Changing a nanobody against Tropheryma whipplei TWT_721

The starting design is a 116-residue nanobody with no reliably predicted position on its target, the UPF0336 protein TWT_721 from Tropheryma whipplei. Every structure and binding effect described here is computed, not measured.

Target sequence: MTQKVEFPPRHVTEEKLMEFARAVHTQNKIYHSTAAATSSGYPGLVAVPTFGAVWVGQILEYIISSDLNIDYSHIVHGEQHFLYKRPIFAGDILRPILRIKRDRAFGNARQIVLEVTLLSEGSNDDVLVMTITLIVRGKA

Starting nanobody: EVQLVESGGGLVQPGRSLTLSCAASGFTISDYSMGWYRQAPGKQRELVAAIGKSWEVYADSVKGRFTISRDNAKNSIYLQMNSLRPEDTALYYCAAKRTRKLQMYWGQGTQVTVSS

Residues are numbered sequentially along each chain, not by an antibody scheme. Each step changes the best binder so far, called the reference, and is compared with it.

Step 1. Binder E56 lies in the CDR2 loop, with no dependable contacts to describe. Is E56→I beneficial, detrimental or neutral? Result: slightly beneficial, as predicted, and this becomes the reference. The binder now has a defined pose, with I56 grazing target F7 and P8. A nonpolar side chain plausibly suits these neighbours, though the contact is light.

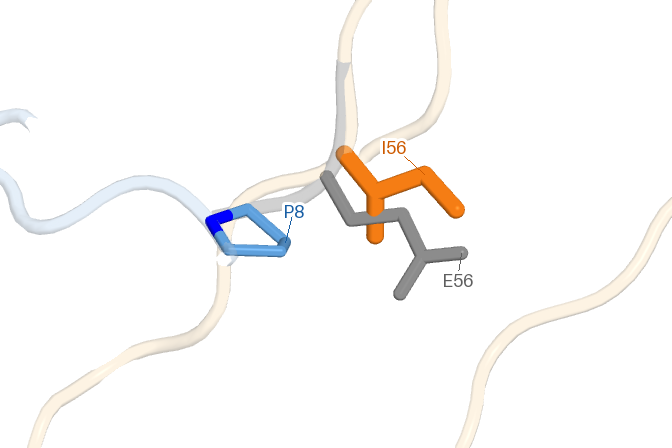
E56→I near target P8, with the old side chain gray, the new one orange and target residues blue. Dashes in these pictures mark polar contacts in a single prediction; only those that persist from model to model count as bonds in the text.

Step 2. Binder T99, in CDR3, brushes target helix residues I64 and S65. Does T99→L cost any binding? Result: yes, predicted binding falls, and threonine stays. The variant has no reliable pose. Leucine may be too bulky this close to the helix.

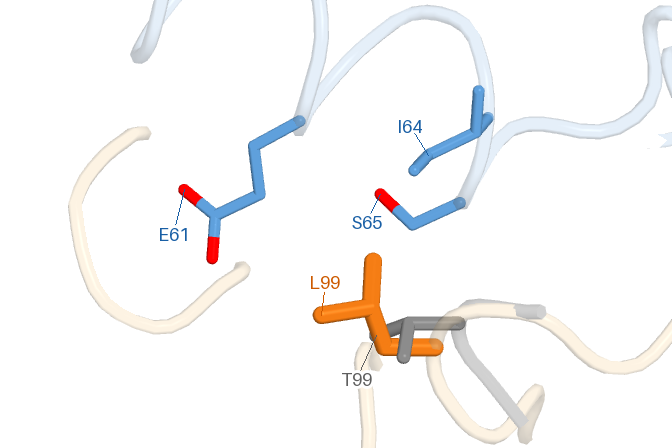
T99→L beside target E61, I64 and S65.

Step 3. Binder W55, in CDR2, rests against target F7 on a strand and E61, Y62 and S65 on the helix. Will W55→N let the binder engage more strongly? Result: no, far less strongly in the model, so W55 stays. The binder's placement becomes uncertain. Small, polar asparagine probably cannot span strand and helix as a broad aromatic ring does.

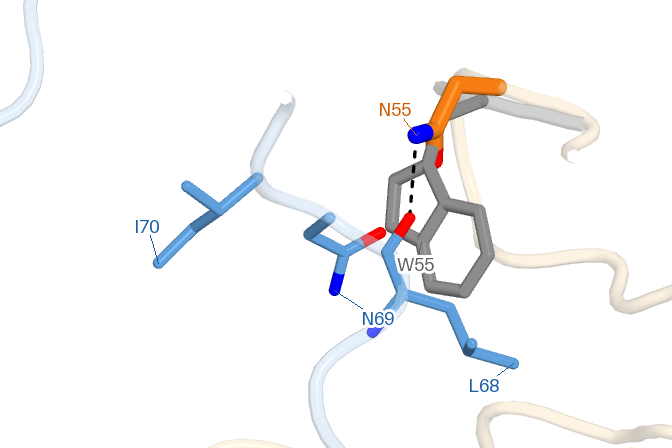
W55→N with target L68, N69 and I70, the old binder overlaid on the new pose.

Step 4. Binder K53, in CDR2, hydrogen-bonds through its backbone to target E61, while binder L102, in CDR3, lies against target loop residues N69, I70 and D71. Is binding preserved with K53→E + L102→R? Result: yes, predicted binding is essentially preserved, and the reference stands. E53 keeps the backbone bond but puts a negative charge near target E61. R102 hydrogen-bonds to target N69 and still meets I70 and D71. New contacts elsewhere, including a hydrogen bond from binder R100 to target Y72, may offset the repulsion.

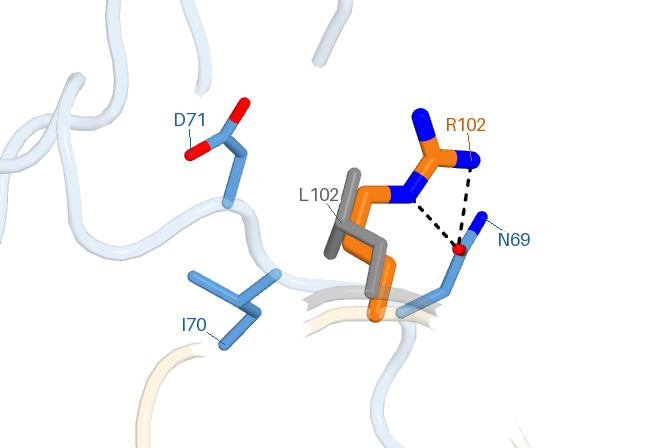
L102→R beside target N69, I70 and D71.

Step 5. Binder Q103, in CDR3, has no consistent contact with the target. What consequence does Q103→P have? Result: modelled binding becomes weaker, and the change is dropped. No dependable pose remains. Direct contacts do not explain this, but proline's restricted backbone may distort the loop.

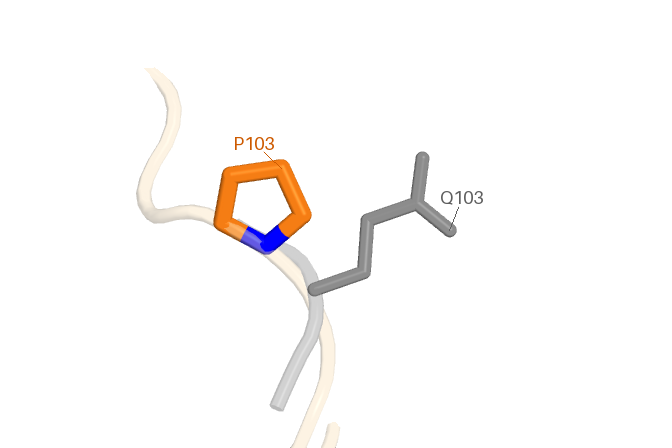
Q103→P, with no target residue near enough to draw.

Step 6. Binder I56 grazes target F7 and P8, and binder L102 sits on the target's N69–D71 loop. Would binding be better or worse after I56→E + L102→R? Result: neither, it is expected to be similar, so the reference holds. E56 lightly touches target E6, F7 and P8, while R102 meets target N69 and the like-charged K139. Contact with target D67 is gained by binder K97 and lost by binder Y37. Isoleucine at 56 seems at most a modest advantage.

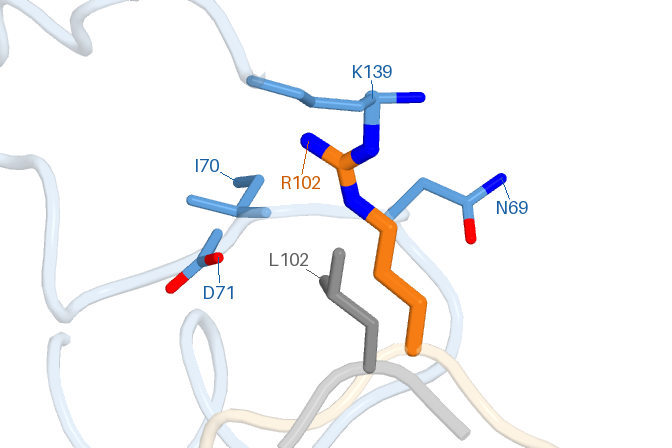
L102→R with target N69, I70, D71 and K139.

Step 7. Binder S33, in CDR1, touches target S65 and hydrogen-bonds to its backbone, while binder L102 rests on the target's N69–D71 loop. Is S33→L + L102→R beneficial, detrimental or neutral? Result: strongly detrimental in the prediction, and neither change is kept. The pose becomes unreliable. Since R102 is tolerated in steps 4 and 6, suspicion falls on leucine replacing serine's small hydroxyl-bearing side chain, but that change is not tested alone.

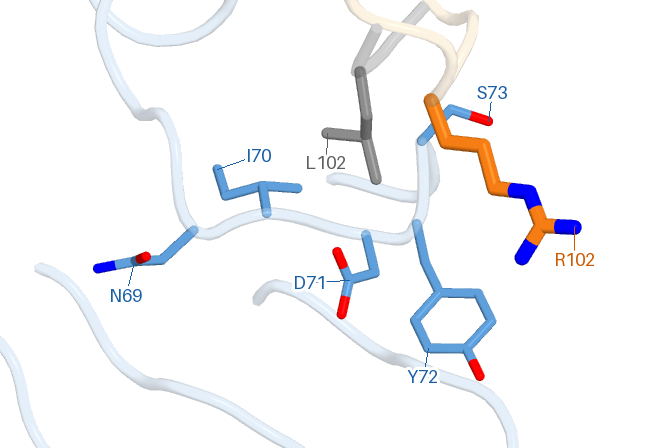
L102→R with target N69, I70, D71, Y72 and S73.

Step 8. Binder V57, in CDR2, presses against target V5, F7 and Y62. Does V57→S cost any binding? Result: no, it brings a large predicted gain and becomes the reference. The binder shifts, and S57 hydrogen-bonds to target Q3 while still touching V5. Binder I56 and Y58 form backbone-to-backbone hydrogen bonds with target E6 and K4, respectively, although some contacts go, including binder L102 with target I70. A smaller side chain may let the backbones approach and pair like neighbouring strands.

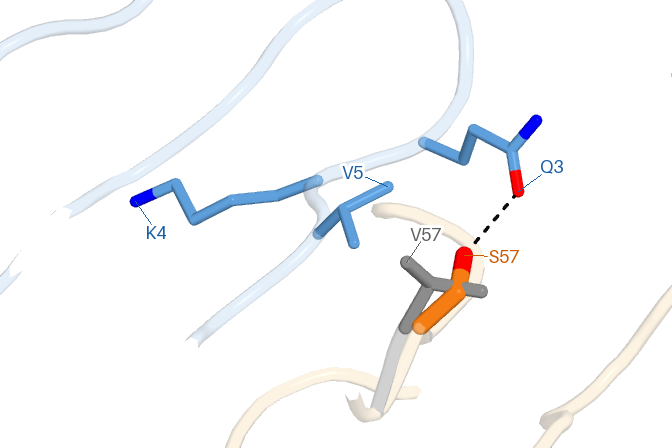
V57→S with target Q3, K4 and V5, the old binder overlaid on the new pose.

Step 9. Binder S54, in CDR2, hydrogen-bonds to target E61. Will S54→T let the binder engage more strongly? Result: no, about as strongly by computation, and serine stays. T54 only skims target E6, F7, P8, Q58 and E61, and binder W55 also loses its bond to E61. Binder K63 no longer sits near the like-charged target K4, which may compensate.

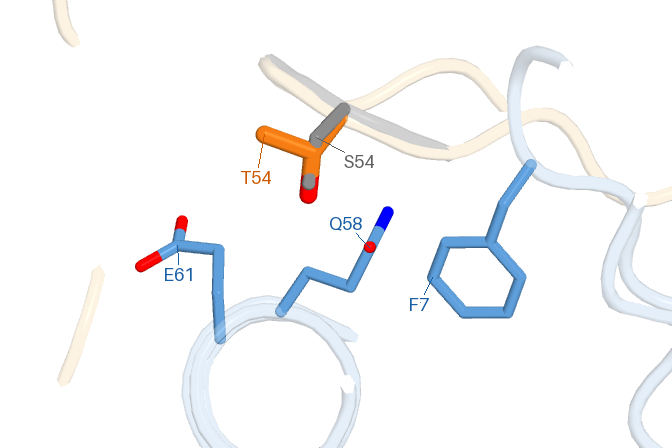
S54→T beside target F7, Q58 and E61.

Step 10. Binder W55 now contacts target V5, F7, E61, Y62 and S66, with hydrogen bonds to E61 and S65. Is binding preserved with W55→F? Result: no, predicted binding is probably reduced, so the reference is unchanged. In a shifted pose, F55 lies against target F7, E61, Y62 and S65 without those hydrogen bonds. Binder S33 also loses its bond to the target S65 backbone. These losses may outweigh gains such as a bond from binder E46 to target Q3.

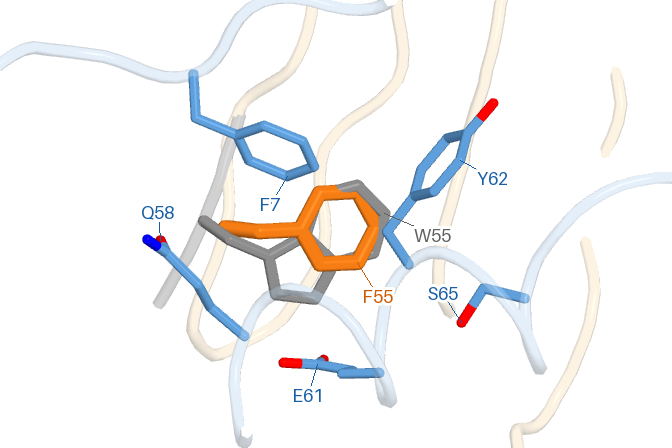
W55→F with target F7, Q58, E61, Y62 and S65, the old binder overlaid on the new pose.

Step 11. Binder W55 bridges the target's strand and helix, touching F7, E61 and Y62 among others. What consequence does W55→E have? Result: computed binding becomes far weaker, and the change is discarded. No trustworthy pose emerges. Glutamate removes the aromatic surface and would probably repel target E61.

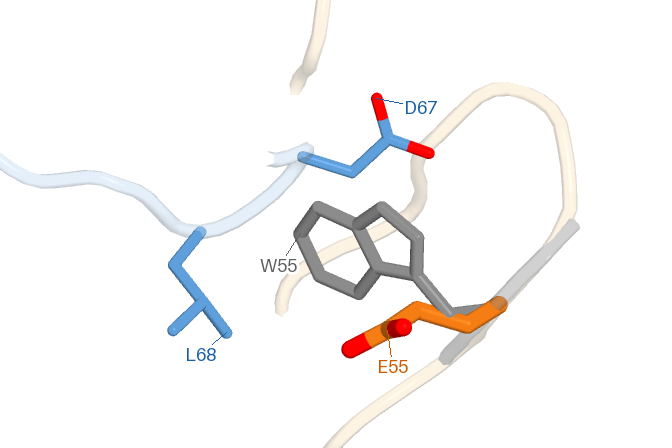
W55→E with target D67 and L68, the old binder overlaid on the new pose.

Step 12. Binder K97, in CDR3, hydrogen-bonds to the backbone of target I64 and leans on S65 and S66. Would binding be better or worse after K97→L? Result: far worse, the model predicts, so lysine stays. The binder cannot be placed with confidence. Lysine's amine probably satisfies an exposed carbonyl at the helix end, which leucine cannot do.

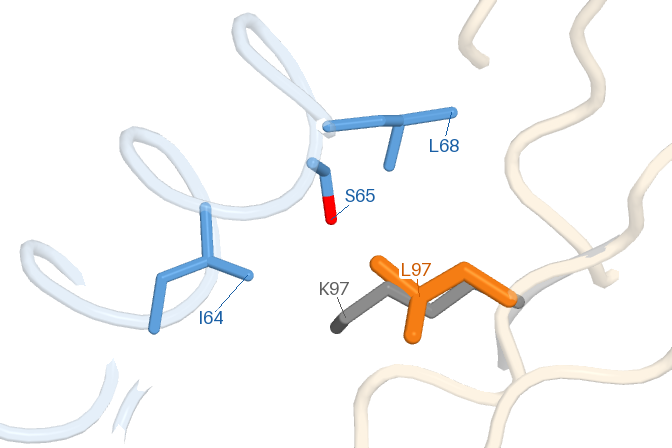
K97→L with target I64, S65 and L68, the old binder overlaid on the new pose.

Step 13. Binder S54 hydrogen-bonds to target E61, and binder K97 to the target I64 backbone. Is S54→H + K97→S beneficial, detrimental or neutral? Result: highly detrimental to predicted binding, and both changes are dropped. The pose is unresolved. Serine is probably too short to replace lysine, and histidine may crowd the helix, but their effects cannot be separated.

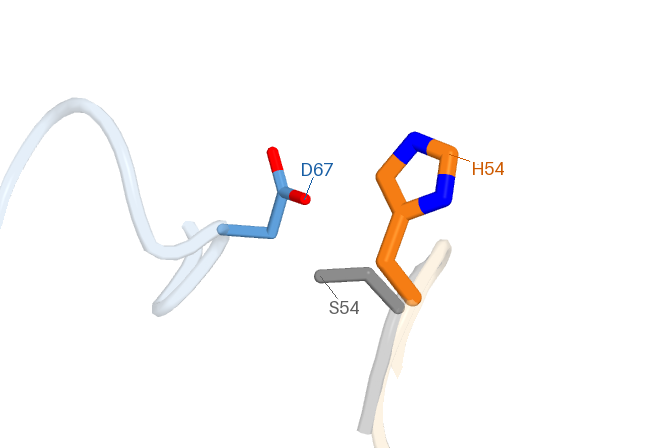
S54→H with target D67, the old binder overlaid on the new pose.

Step 14. Binder W55 sits against the target patch around F7 and Y62, while binder Y58, also in CDR2, pairs its backbone with target K4. Does W55→Y + Y58→Q cost any binding? Result: yes, the predicted loss is large, and the reference stands. There is no reliable pose to inspect. Glutamine could in principle keep a backbone bond, but this pair alone cannot show which change is responsible.

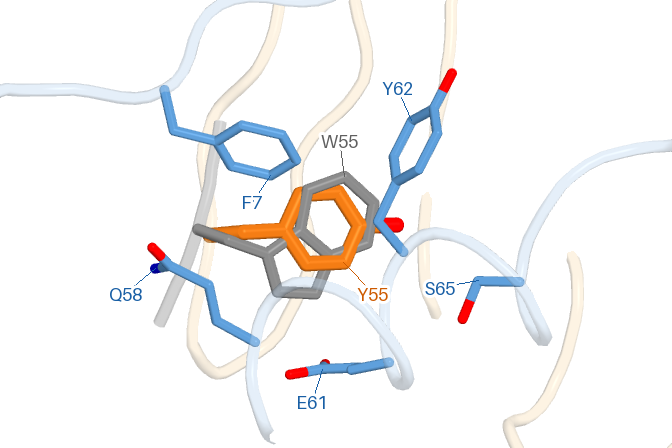
W55→Y from the paired change, with target F7, Q58, E61, Y62 and S65 and the old binder overlaid on the new pose.

Step 15. Binder W55 both covers that patch and hydrogen-bonds to target E61 and S65. Will W55→Y alone let the binder engage more strongly? Result: no, it is predicted to engage far less strongly and is not kept. The pose is again uncertain, so this change is enough to account for step 14. Since phenylalanine fares less badly, tyrosine's extra hydroxyl may fit poorly here.

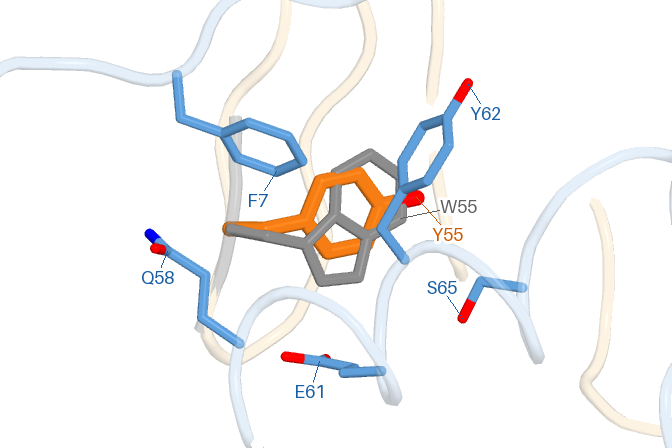
W55→Y with target F7, Q58, E61, Y62 and S65, the old binder overlaid on the new pose.

Step 16. Binder W55 spans the target's strand and helix, and binder S57 touches target V5 and hydrogen-bonds to Q3. Is binding preserved with W55→F + S57→A? Result: preserved and improved in the prediction, making this the reference. The pose shifts, with F55 against target F7, E61, Y62 and S65, and A57 against F7 and Y62. Binder framework residue L47 gains contact with target V5 and Y62. Comparison with step 10 shows that alanine helps when F55 is present, perhaps by offering a nonpolar surface without valine's bulk.

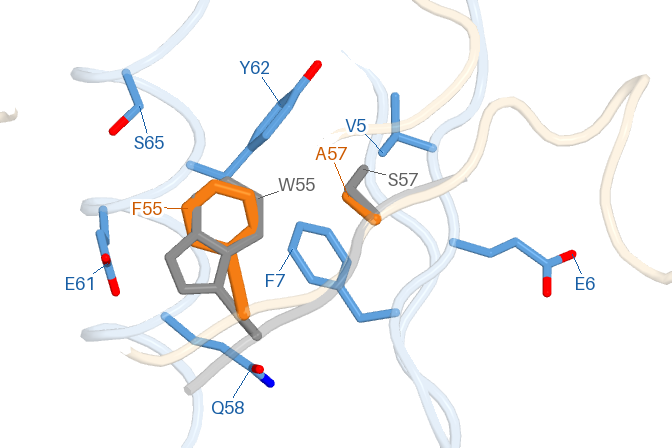
W55→F + S57→A with target V5, E6, F7, Q58, E61, Y62 and S65, the old binder overlaid on the new pose.

The best design overall comes from step 16 and carries W55→F + E56→I + V57→A relative to the start. It is predicted to bind far better than the starting nanobody, with a confidently modelled interface.

Final nanobody: EVQLVESGGGLVQPGRSLTLSCAASGFTISDYSMGWYRQAPGKQRELVAAIGKSFIAYADSVKGRFTISRDNAKNSIYLQMNSLRPEDTALYYCAAKRTRKLQMYWGQGTQVTVSS

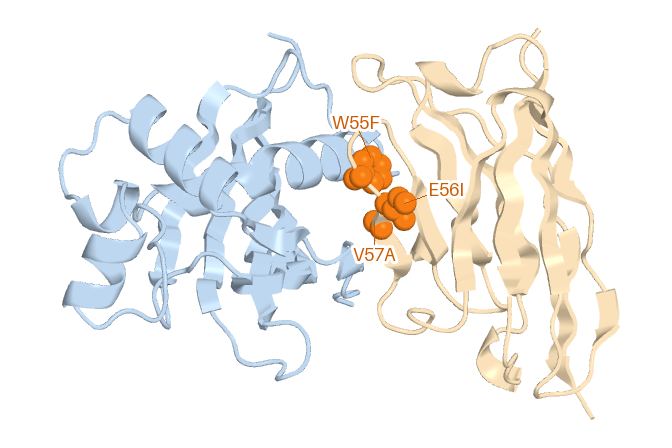
The final complex, with the target pale blue, the binder pale orange and side chains that differ from the start as orange spheres.

The predictions favor a binder whose CDR2 covers target F7, E61 and Y62. Binder position 55 needs a largely nonpolar aromatic ring: tryptophan, or phenylalanine when paired with A57. Position 57 does best when small, apparently allowing backbone pairing, which in the final design joins binder Y58 and D60 to target E6 and K4. Isoleucine at binder position 56 helps only slightly, 54 accepts serine or threonine, and 102 can tolerate arginine.

Near the end of the target helix, the predictions favor keeping binder K97 for its reach to the target I64 backbone, along with small polar side chains at binder 99 and probably 33. The binder's framework also contributes, with Y37, R45 and W106 gathered around target D67 and R45 forming a salt bridge to it. In the binder, the models argue against asparagine, glutamate or tyrosine at 55, leucine at 97 or 99 (and probably 33), and proline at 103.